Engineer: What is the target?

Analyst: A sigma-70 family RNA polymerase sigma factor from Chitinophaga sancti, possibly just one domain of it. The site is a mostly helical surface with adjoining loops, mixing hydrophobic and polar side chains.

Engineer: The target sequence is: MQEYEDALPPPLEASEQSKFISRAISELPPSEAIAITLYYMNENSVREISKITGLSMANVKIQLYRARKKLETKLAGLL

The starting binder, a nanobody, is: QVQLQESGGGLVQAGGSLRLSCAASGSISRFLTVGWYRQAPGKEREQVAGITIFGGIKYADSVKGRFTISRDNDTVYLQMNSLKPEDTAVYYCAAVIREGSDIRDASTYWGQGTQVTVSS

Predicted structure:
Amino acid sequence: MQEYEDALPPPLEASEQSKFISRAISELPPSEAIAITLYYMNENSVREISKITGLSMANVKIQLYRARKKLETKLAGLL
Amino acid sequence: QVQLQESGGGLVQAGGSLRLSCAASGSISRFLTVGWYRQAPGKEREQVAGITIFGGIKYADSVKGRFTISRDNDTVYLQMNSLKPEDTAVYYCAAVIREGSDIRDASTYWGQGTQVTVSS
């Protein structure tokens, strides 16, 4: 016998959202994908990313900016 | 493990403003998306606004120009201006939150809701 569901509709489907986000990141140019992953997923500072990638700190900031702008557009359908 | 807590609801006259907050408690894994939803008695829940970790924002047409979603560290806000009686509802925040470094290891969390009542 199924229990009646009453309070809230089902939550946002985490597995679908995470797949969509992961796919959007994989579609970025490599330096942008690496920078965004290190910054948001591994929580590295810009300085740490600079050391890991060999890019200047200024360049890392540019890669993150470009990645964010592209992801804003790519992820509009997620919301 | 993660709990979302809404605050800032209440009673306000039409034309007034309220600011809702949604904060996460417990161990921090960064959220991927946060949405504000509302449900009035006898109606279906609807998305009001949403924001992604990367800054993408979407609003329902019924609130564009009046509501603003924003983020400050681990807190997400909904500034509600020019409120109308039709905005009366329970407002919920919901978030998809990453549990660790793997983006695919995420879960959805809902707050308990906060009542917003707009009197005419």
């Amino acid at each position: 016998m199924q229990e009646y569901e009453d309070a809230l509709p089902p939550p946002l489907e985490a597995s679908e959202q995470s797949k969509f986000i992961s796919r959007a990141i994989s579609e970025l140019p490599p330096s942008e994908a690496i920078a965004i992953t290190l910054y948001y997923m591994n929580e590295n500072s810009v300085r740490e990313i600079s050391k890991i990638t060999g890019l200047s700190m200024a360049n890392v900031k540019i890669q993150l900016y470009r990645a964010r702008k592209k992801l804003e557009t790519k992820l509009a359908g997620l919301l | 493990q993660v709990q979302l807590q809404e605050s800032g609801g209440g009673l306000v006259q039409a034309g007034g403003s309220l600011r809702l907050s949604c904060a996460a408690s417990g161990s921090i894994s960064r959220f991927l998306t946060v949405g504000w939803y509302r449900q009035a008695p006898g109606k279906e829940r609807e998305q009001v606004a949403g924001i992604t970790i990367f800054g993408g924002i979407k609003y329902a047409d019924s609130v564009k120009g009046r509501f603003t979603i924003s983020r400050d560290n681990d807190t997400v806000y909904l500034q509600m201006n020019s409120l109308k009686p039709e905005d009366t509802a329970v407002y919920y925040c919901a978030a998809v939150i990453r549990e660790g470094s793997d983006i695919r290891d995420a879960s959805t969390y809902w707050g308990q809701g906060t009542q917003v009542t707009v009197s005419s």

Analyst: Numbering runs sequentially along each chain, with no antibody scheme. Every structure and outcome here is computed, so treat each as a plausible estimate that no measurement backs. Each step is compared with the incumbent, the best design so far.

Engineer: The first substitution is T to G at position 52 in CDR2, where the threonine rests against target L79. Does it improve the fit?

Analyst: No, predicted binding worsens sharply, and the variant has no reliable placement on the target. Glycine removes the side chain that meets L79 and may also loosen the loop. The starting design stays.

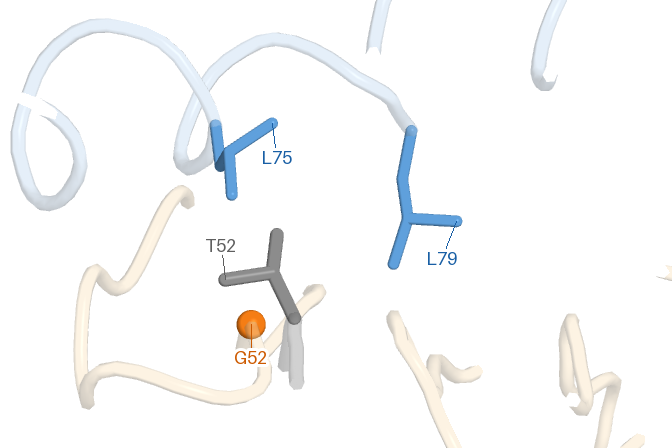
T to G at binder position 52 near target L75 and L79, with the old side chain gray, the new residue orange and target residues blue. The close-ups each come from a single predicted structure, whose polar contacts are dashed; some don't hold up in repeat predictions, and the text doesn't count them.

Engineer: In CDR1, T33 hydrogen-bonds to target Q17 and contacts L78 and L79. What do you predict for T to N at position 33?

Analyst: Probably much weaker engagement, with no trustworthy pose. Asparagine can also hydrogen-bond, but its geometry differs and it lacks the methyl group that presumably suits those leucines.

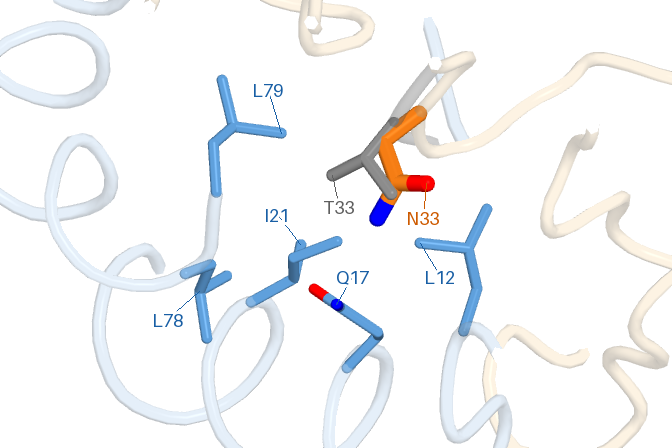
T to N at binder position 33, with target Q17, L78 and L79.

Engineer: F54 in CDR2 sits among target I21, I25, I36, Y40, L71 and L75. Is F to L at position 54 a gain-of-binding variant?

Analyst: No, it is predicted to lose a great deal of binding, and no convincing complex emerges. Leucine is still hydrophobic, so this pocket seems to need the size or flat shape of the ring too.

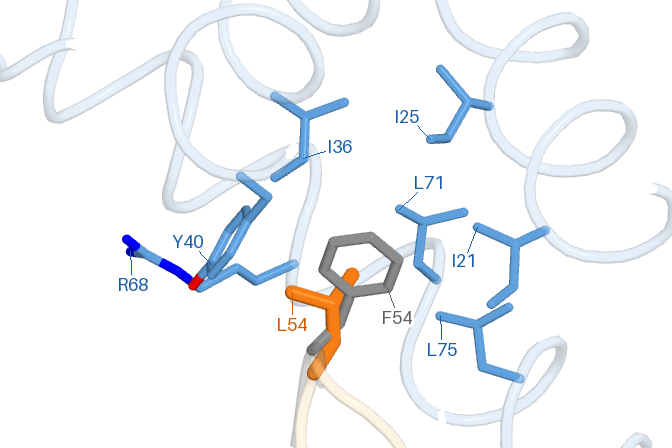
F to L at binder position 54, among target I21, I25, I36, Y40, L71 and L75.

Engineer: Back to T33, with its bond to target Q17 and its neighbours L78 and L79. Is T to I at position 33 worth synthesizing for tighter binding?

Analyst: No, it is expected to bind worse. Isoleucine contacts target Q17, I21 and L78, but gives up the hydrogen bond and L79. Since asparagine fares worse still, I infer that both threonine's branched shape and its hydroxyl matter.

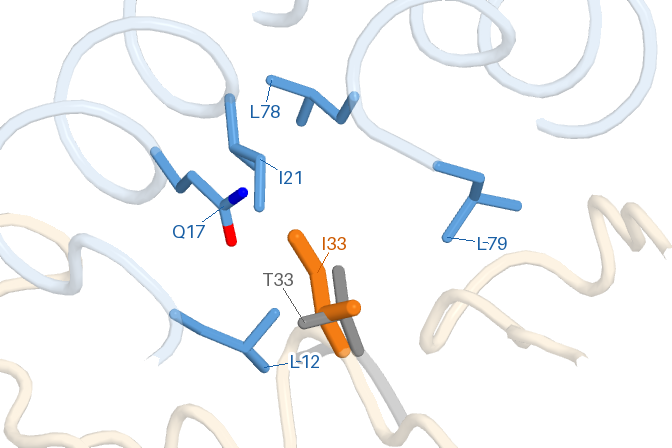
T to I at binder position 33, with target Q17, I21, L78 and L79.

Engineer: What is your verdict on F to D at position 54, replacing the ring in the target's hydrophobic pocket?

Analyst: Strongly unfavourable: predicted binding plunges, and the binder's position becomes uncertain. Aspartate would leave the pocket underfilled, as leucine may, and add the cost of burying a charge.

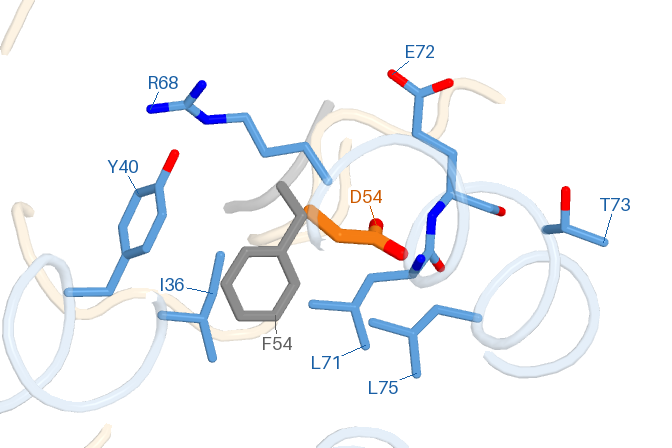
F to D at binder position 54, laid onto the earlier design's pose, with target I36, Y40, L71 and L75.

Engineer: K58 in CDR2 lies along target L79 and hydrogen-bonds to its backbone. A colleague and I disagree about K to I at position 58. How does it compare with the incumbent?

Analyst: It is predicted to bind more poorly. Isoleucine touches target A76 and L79, and binder Q47 now reaches L79, but the hydrogen bond is gone. The added packing apparently cannot replace lysine's amine at the end of the target chain.

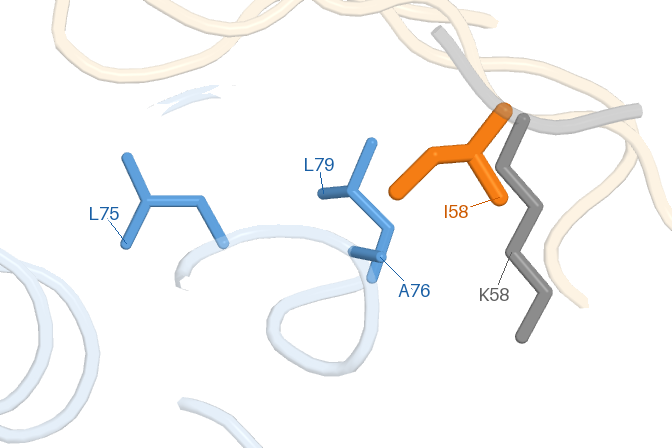
K to I at binder position 58, beside target L75, A76 and L79.

Engineer: G50 in CDR2 only grazes target L79. Does G to A at position 50 improve complementarity?

Analyst: No, computed binding is essentially unchanged. The alanine just brushes target A76, probably too lightly to matter. The glycine stays.

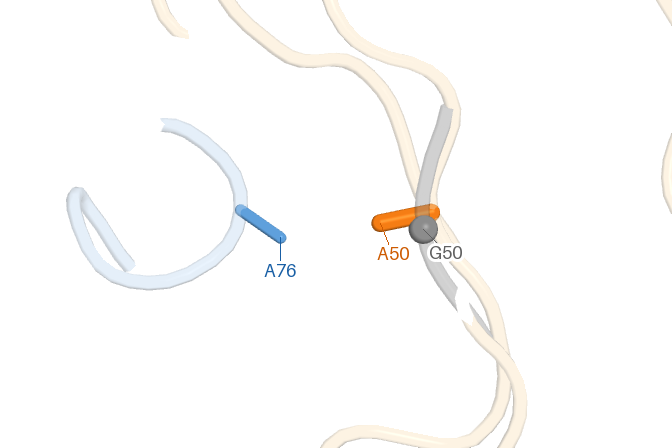
G to A at binder position 50 near target A76, with the old binder laid onto the new pose.

Engineer: L32 in CDR1 leans on target S18 and I21. What does L to V at position 32 do to engagement?

Analyst: It probably weakens it, and the pose is no longer dependable. Valine is shorter and branches next to the backbone, so it may not meet the target helix as leucine does.

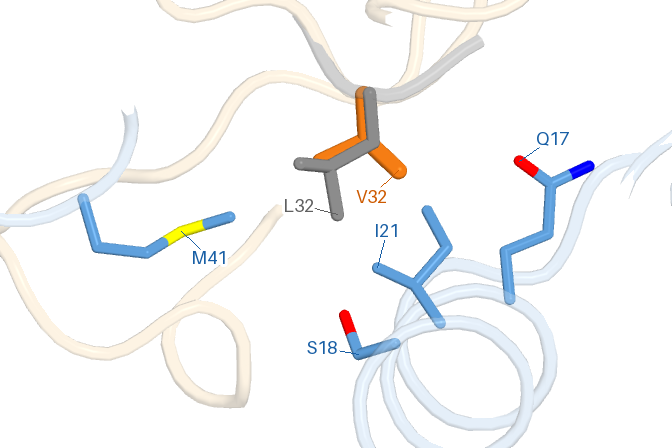
L to V at binder position 32, with target Q17, S18 and I21.

Engineer: A94, at the base of CDR3, has no consistent contact with the target. Should A to R at position 94 count as a gain of binding?

Analyst: Yes, a predicted gain, and it becomes the incumbent. Arginine lies against target P11 and hydrogen-bonds to the L12 backbone. Binder F54 picks up target M41, and binder I103 forms a backbone hydrogen bond with S18, while binder V96 loses its L12 contact and T108 its bond to L12. The long side chain likely helps by securing a target loop that alanine cannot reach.

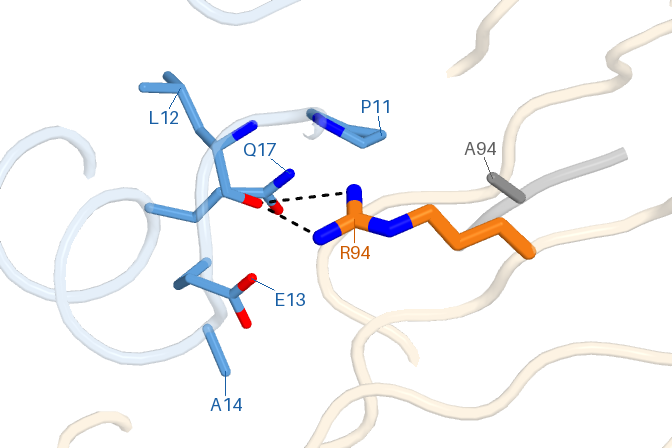
A to R at binder position 94, beside target P11, L12 and E13.

Engineer: With R94 in place, take R to S at position 30 in CDR1. That arginine forms a salt bridge with target E43. Is the variant worth making?

Analyst: Probably not; predicted binding looks unchanged, so R30 stays. Serine hardly reaches E43. The bridge may be dispensable because binder R98 pairs with the same glutamate.

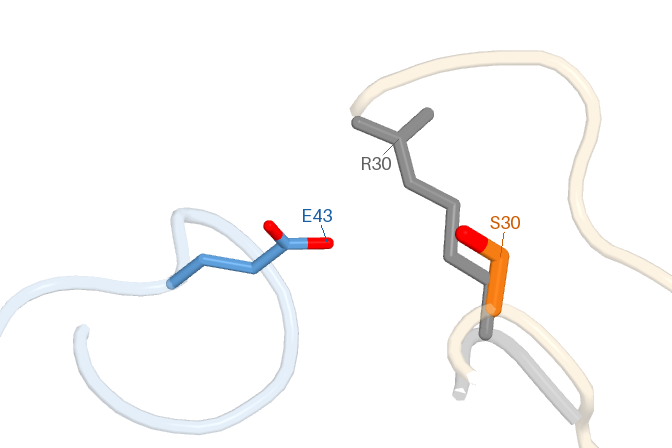
R to S at binder position 30, near target E43.

Engineer: G56 in CDR2 skims target E72 and L79. How do you judge G to I at position 56?

Analyst: Neutral; modelled binding is flat, and the incumbent holds. Isoleucine contacts target L71 and E72, binder L32 adds S18 and M41, and binder I53 adds M41. However, binder V96 loses Q17, and R98 loses both its Y40 backbone bond and its E43 bridge. The gains and losses plausibly cancel.

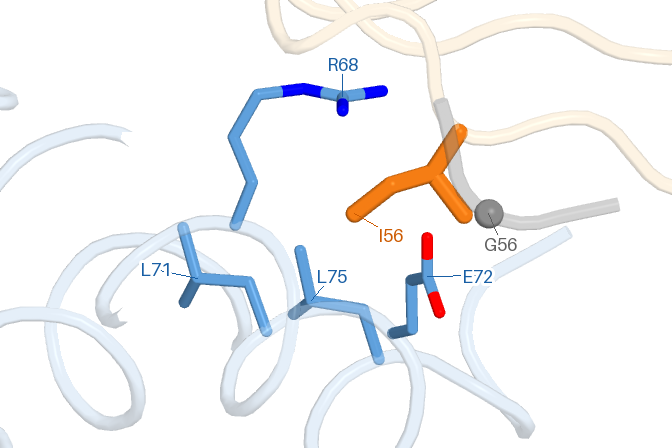
G to I at binder position 56, with target L71, E72 and L75.

Engineer: In the incumbent, L32 rests against target I21. My colleague asks whether L to T at position 32 binds better or worse. Your opinion?

Analyst: Worse, by the prediction. Threonine keeps I21 and adds a hydrogen bond to target Q17, while binder F54 loses I21 and M41, and binder I103 loses S22. Taken with valine, this suggests that short, branched side chains suit the spot poorly, even with an extra hydrogen bond.

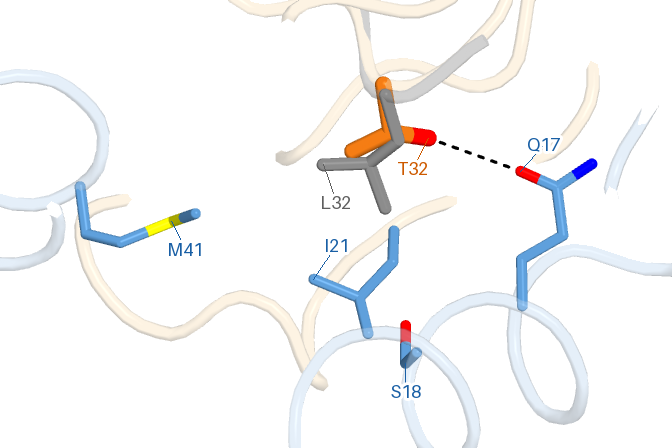
L to T at binder position 32, with target Q17, S18 and I21.

Engineer: S101 in CDR3 makes glancing contact with target M41 and N42. Does S to P at position 101 give a better fit?

Analyst: No, predicted binding stays about level, and the serine is kept. Proline only brushes M41. The loop seems to tolerate the stiffer residue without profiting from it.

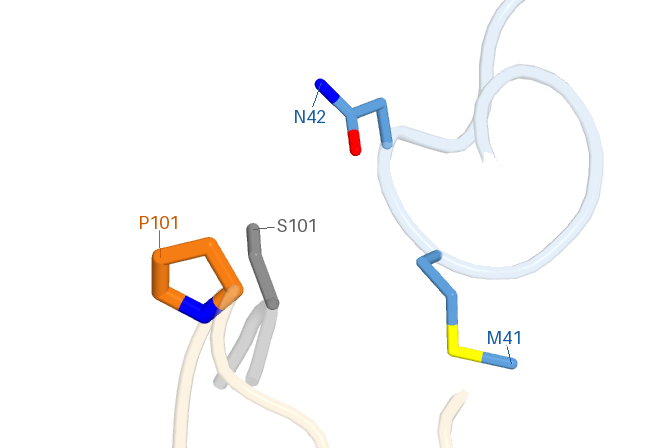
S to P at binder position 101, near target M41 and N42.

Engineer: R98 in CDR3 hydrogen-bonds to the backbone of target Y40 and M41, lies against M41 and pairs with E43. What follows from R to K at position 98?

Analyst: Probably no change in engagement, so R98 remains. Lysine keeps everything but the Y40 bond, and binder F54 loses its M41 contact. Either long, positive side chain appears adequate here.

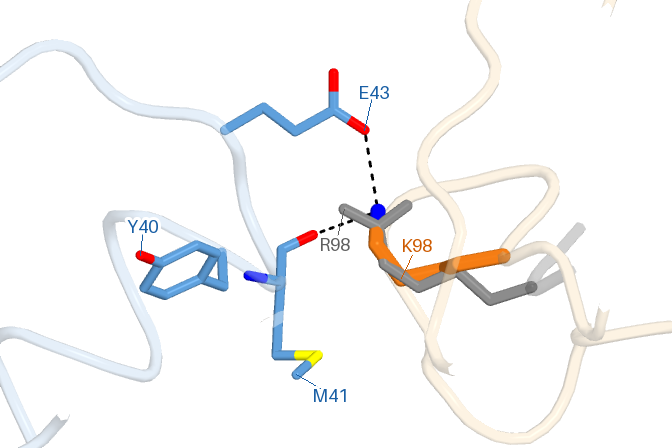
R to K at binder position 98, with target Y40, M41 and E43.

Engineer: I53 in CDR2 sits against target Y40. Would you call I to M at position 53 a gain-of-binding substitution?

Analyst: Yes, it is computed to gain binding, and it joins R94 in the incumbent. Methionine keeps Y40 and extends to target I21, probably because it is longer and more flexible. Binder F54 loses I21 and M41, and binder I103 loses S22. Those same losses accompany threonine at 32, so they alone cannot decide the outcome.

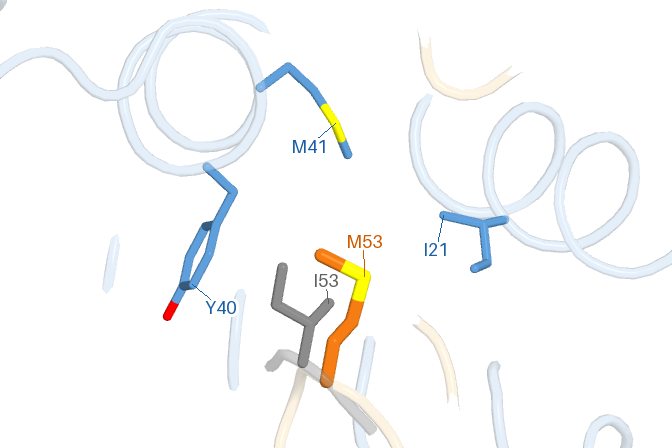
I to M at binder position 53, with target I21, Y40 and M41.

Engineer: G55 in CDR2 has only a faint contact with target E72. Is G to D at position 55 worth synthesizing?

Analyst: Yes, likely worth it: predicted binding improves, and the substitution is carried forward. Aspartate has the same faint contact with E72, so the contacts do not explain the gain.

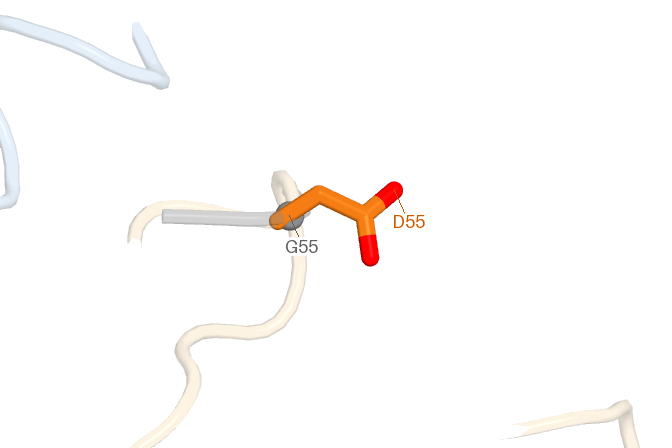
G to D at binder position 55, with no target residue close enough to be drawn.

Engineer: Which design comes out best overall?

Analyst: The one combining A to R at position 94, I to M at position 53 and G to D at position 55. It is predicted to bind far better than the start, with a confidently modelled interface in which R94 also forms a salt bridge with target E13.

Its sequence is: QVQLQESGGGLVQAGGSLRLSCAASGSISRFLTVGWYRQAPGKEREQVAGITMFDGIKYADSVKGRFTISRDNDTVYLQMNSLKPEDTAVYYCRAVIREGSDIRDASTYWGQGTQVTVSS

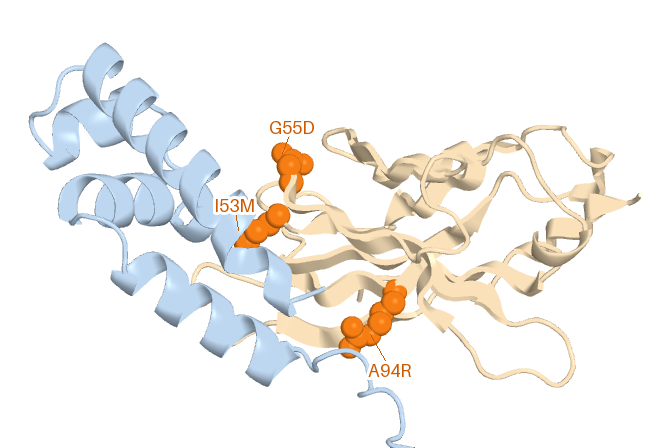
The whole final complex, with the target pale blue, the binder pale orange and the side chains that differ from the start as orange spheres.

Engineer: So what does this target want from a binder?

Analyst: The predictions favor a hydrophobic centre: phenylalanine at binder position 54 against target I36, Y40, L71 and L75, methionine at 53 spanning I21 and Y40, and leucine at 32 on I21. Around it, they favor threonine at 33 bonding to target Q17, threonine at 52 against L75 and L79, and lysine at 58 holding the L79 backbone. In CDR3, they favor arginine at 94 for the target loop from P11 to E13, and either arginine or lysine at 98 by M41 and E43. Aspartate at 55 is preferred for unclear reasons, while binder positions 30, 50, 56 and 101 tolerate the substitutions tried.

They argue against shrinking or charging binder position 54, stripping the side chain from 52, putting short, branched residues at 32, swapping threonine for asparagine at 33, and trading the hydrogen bonds at 33 and 58 for hydrophobic bulk.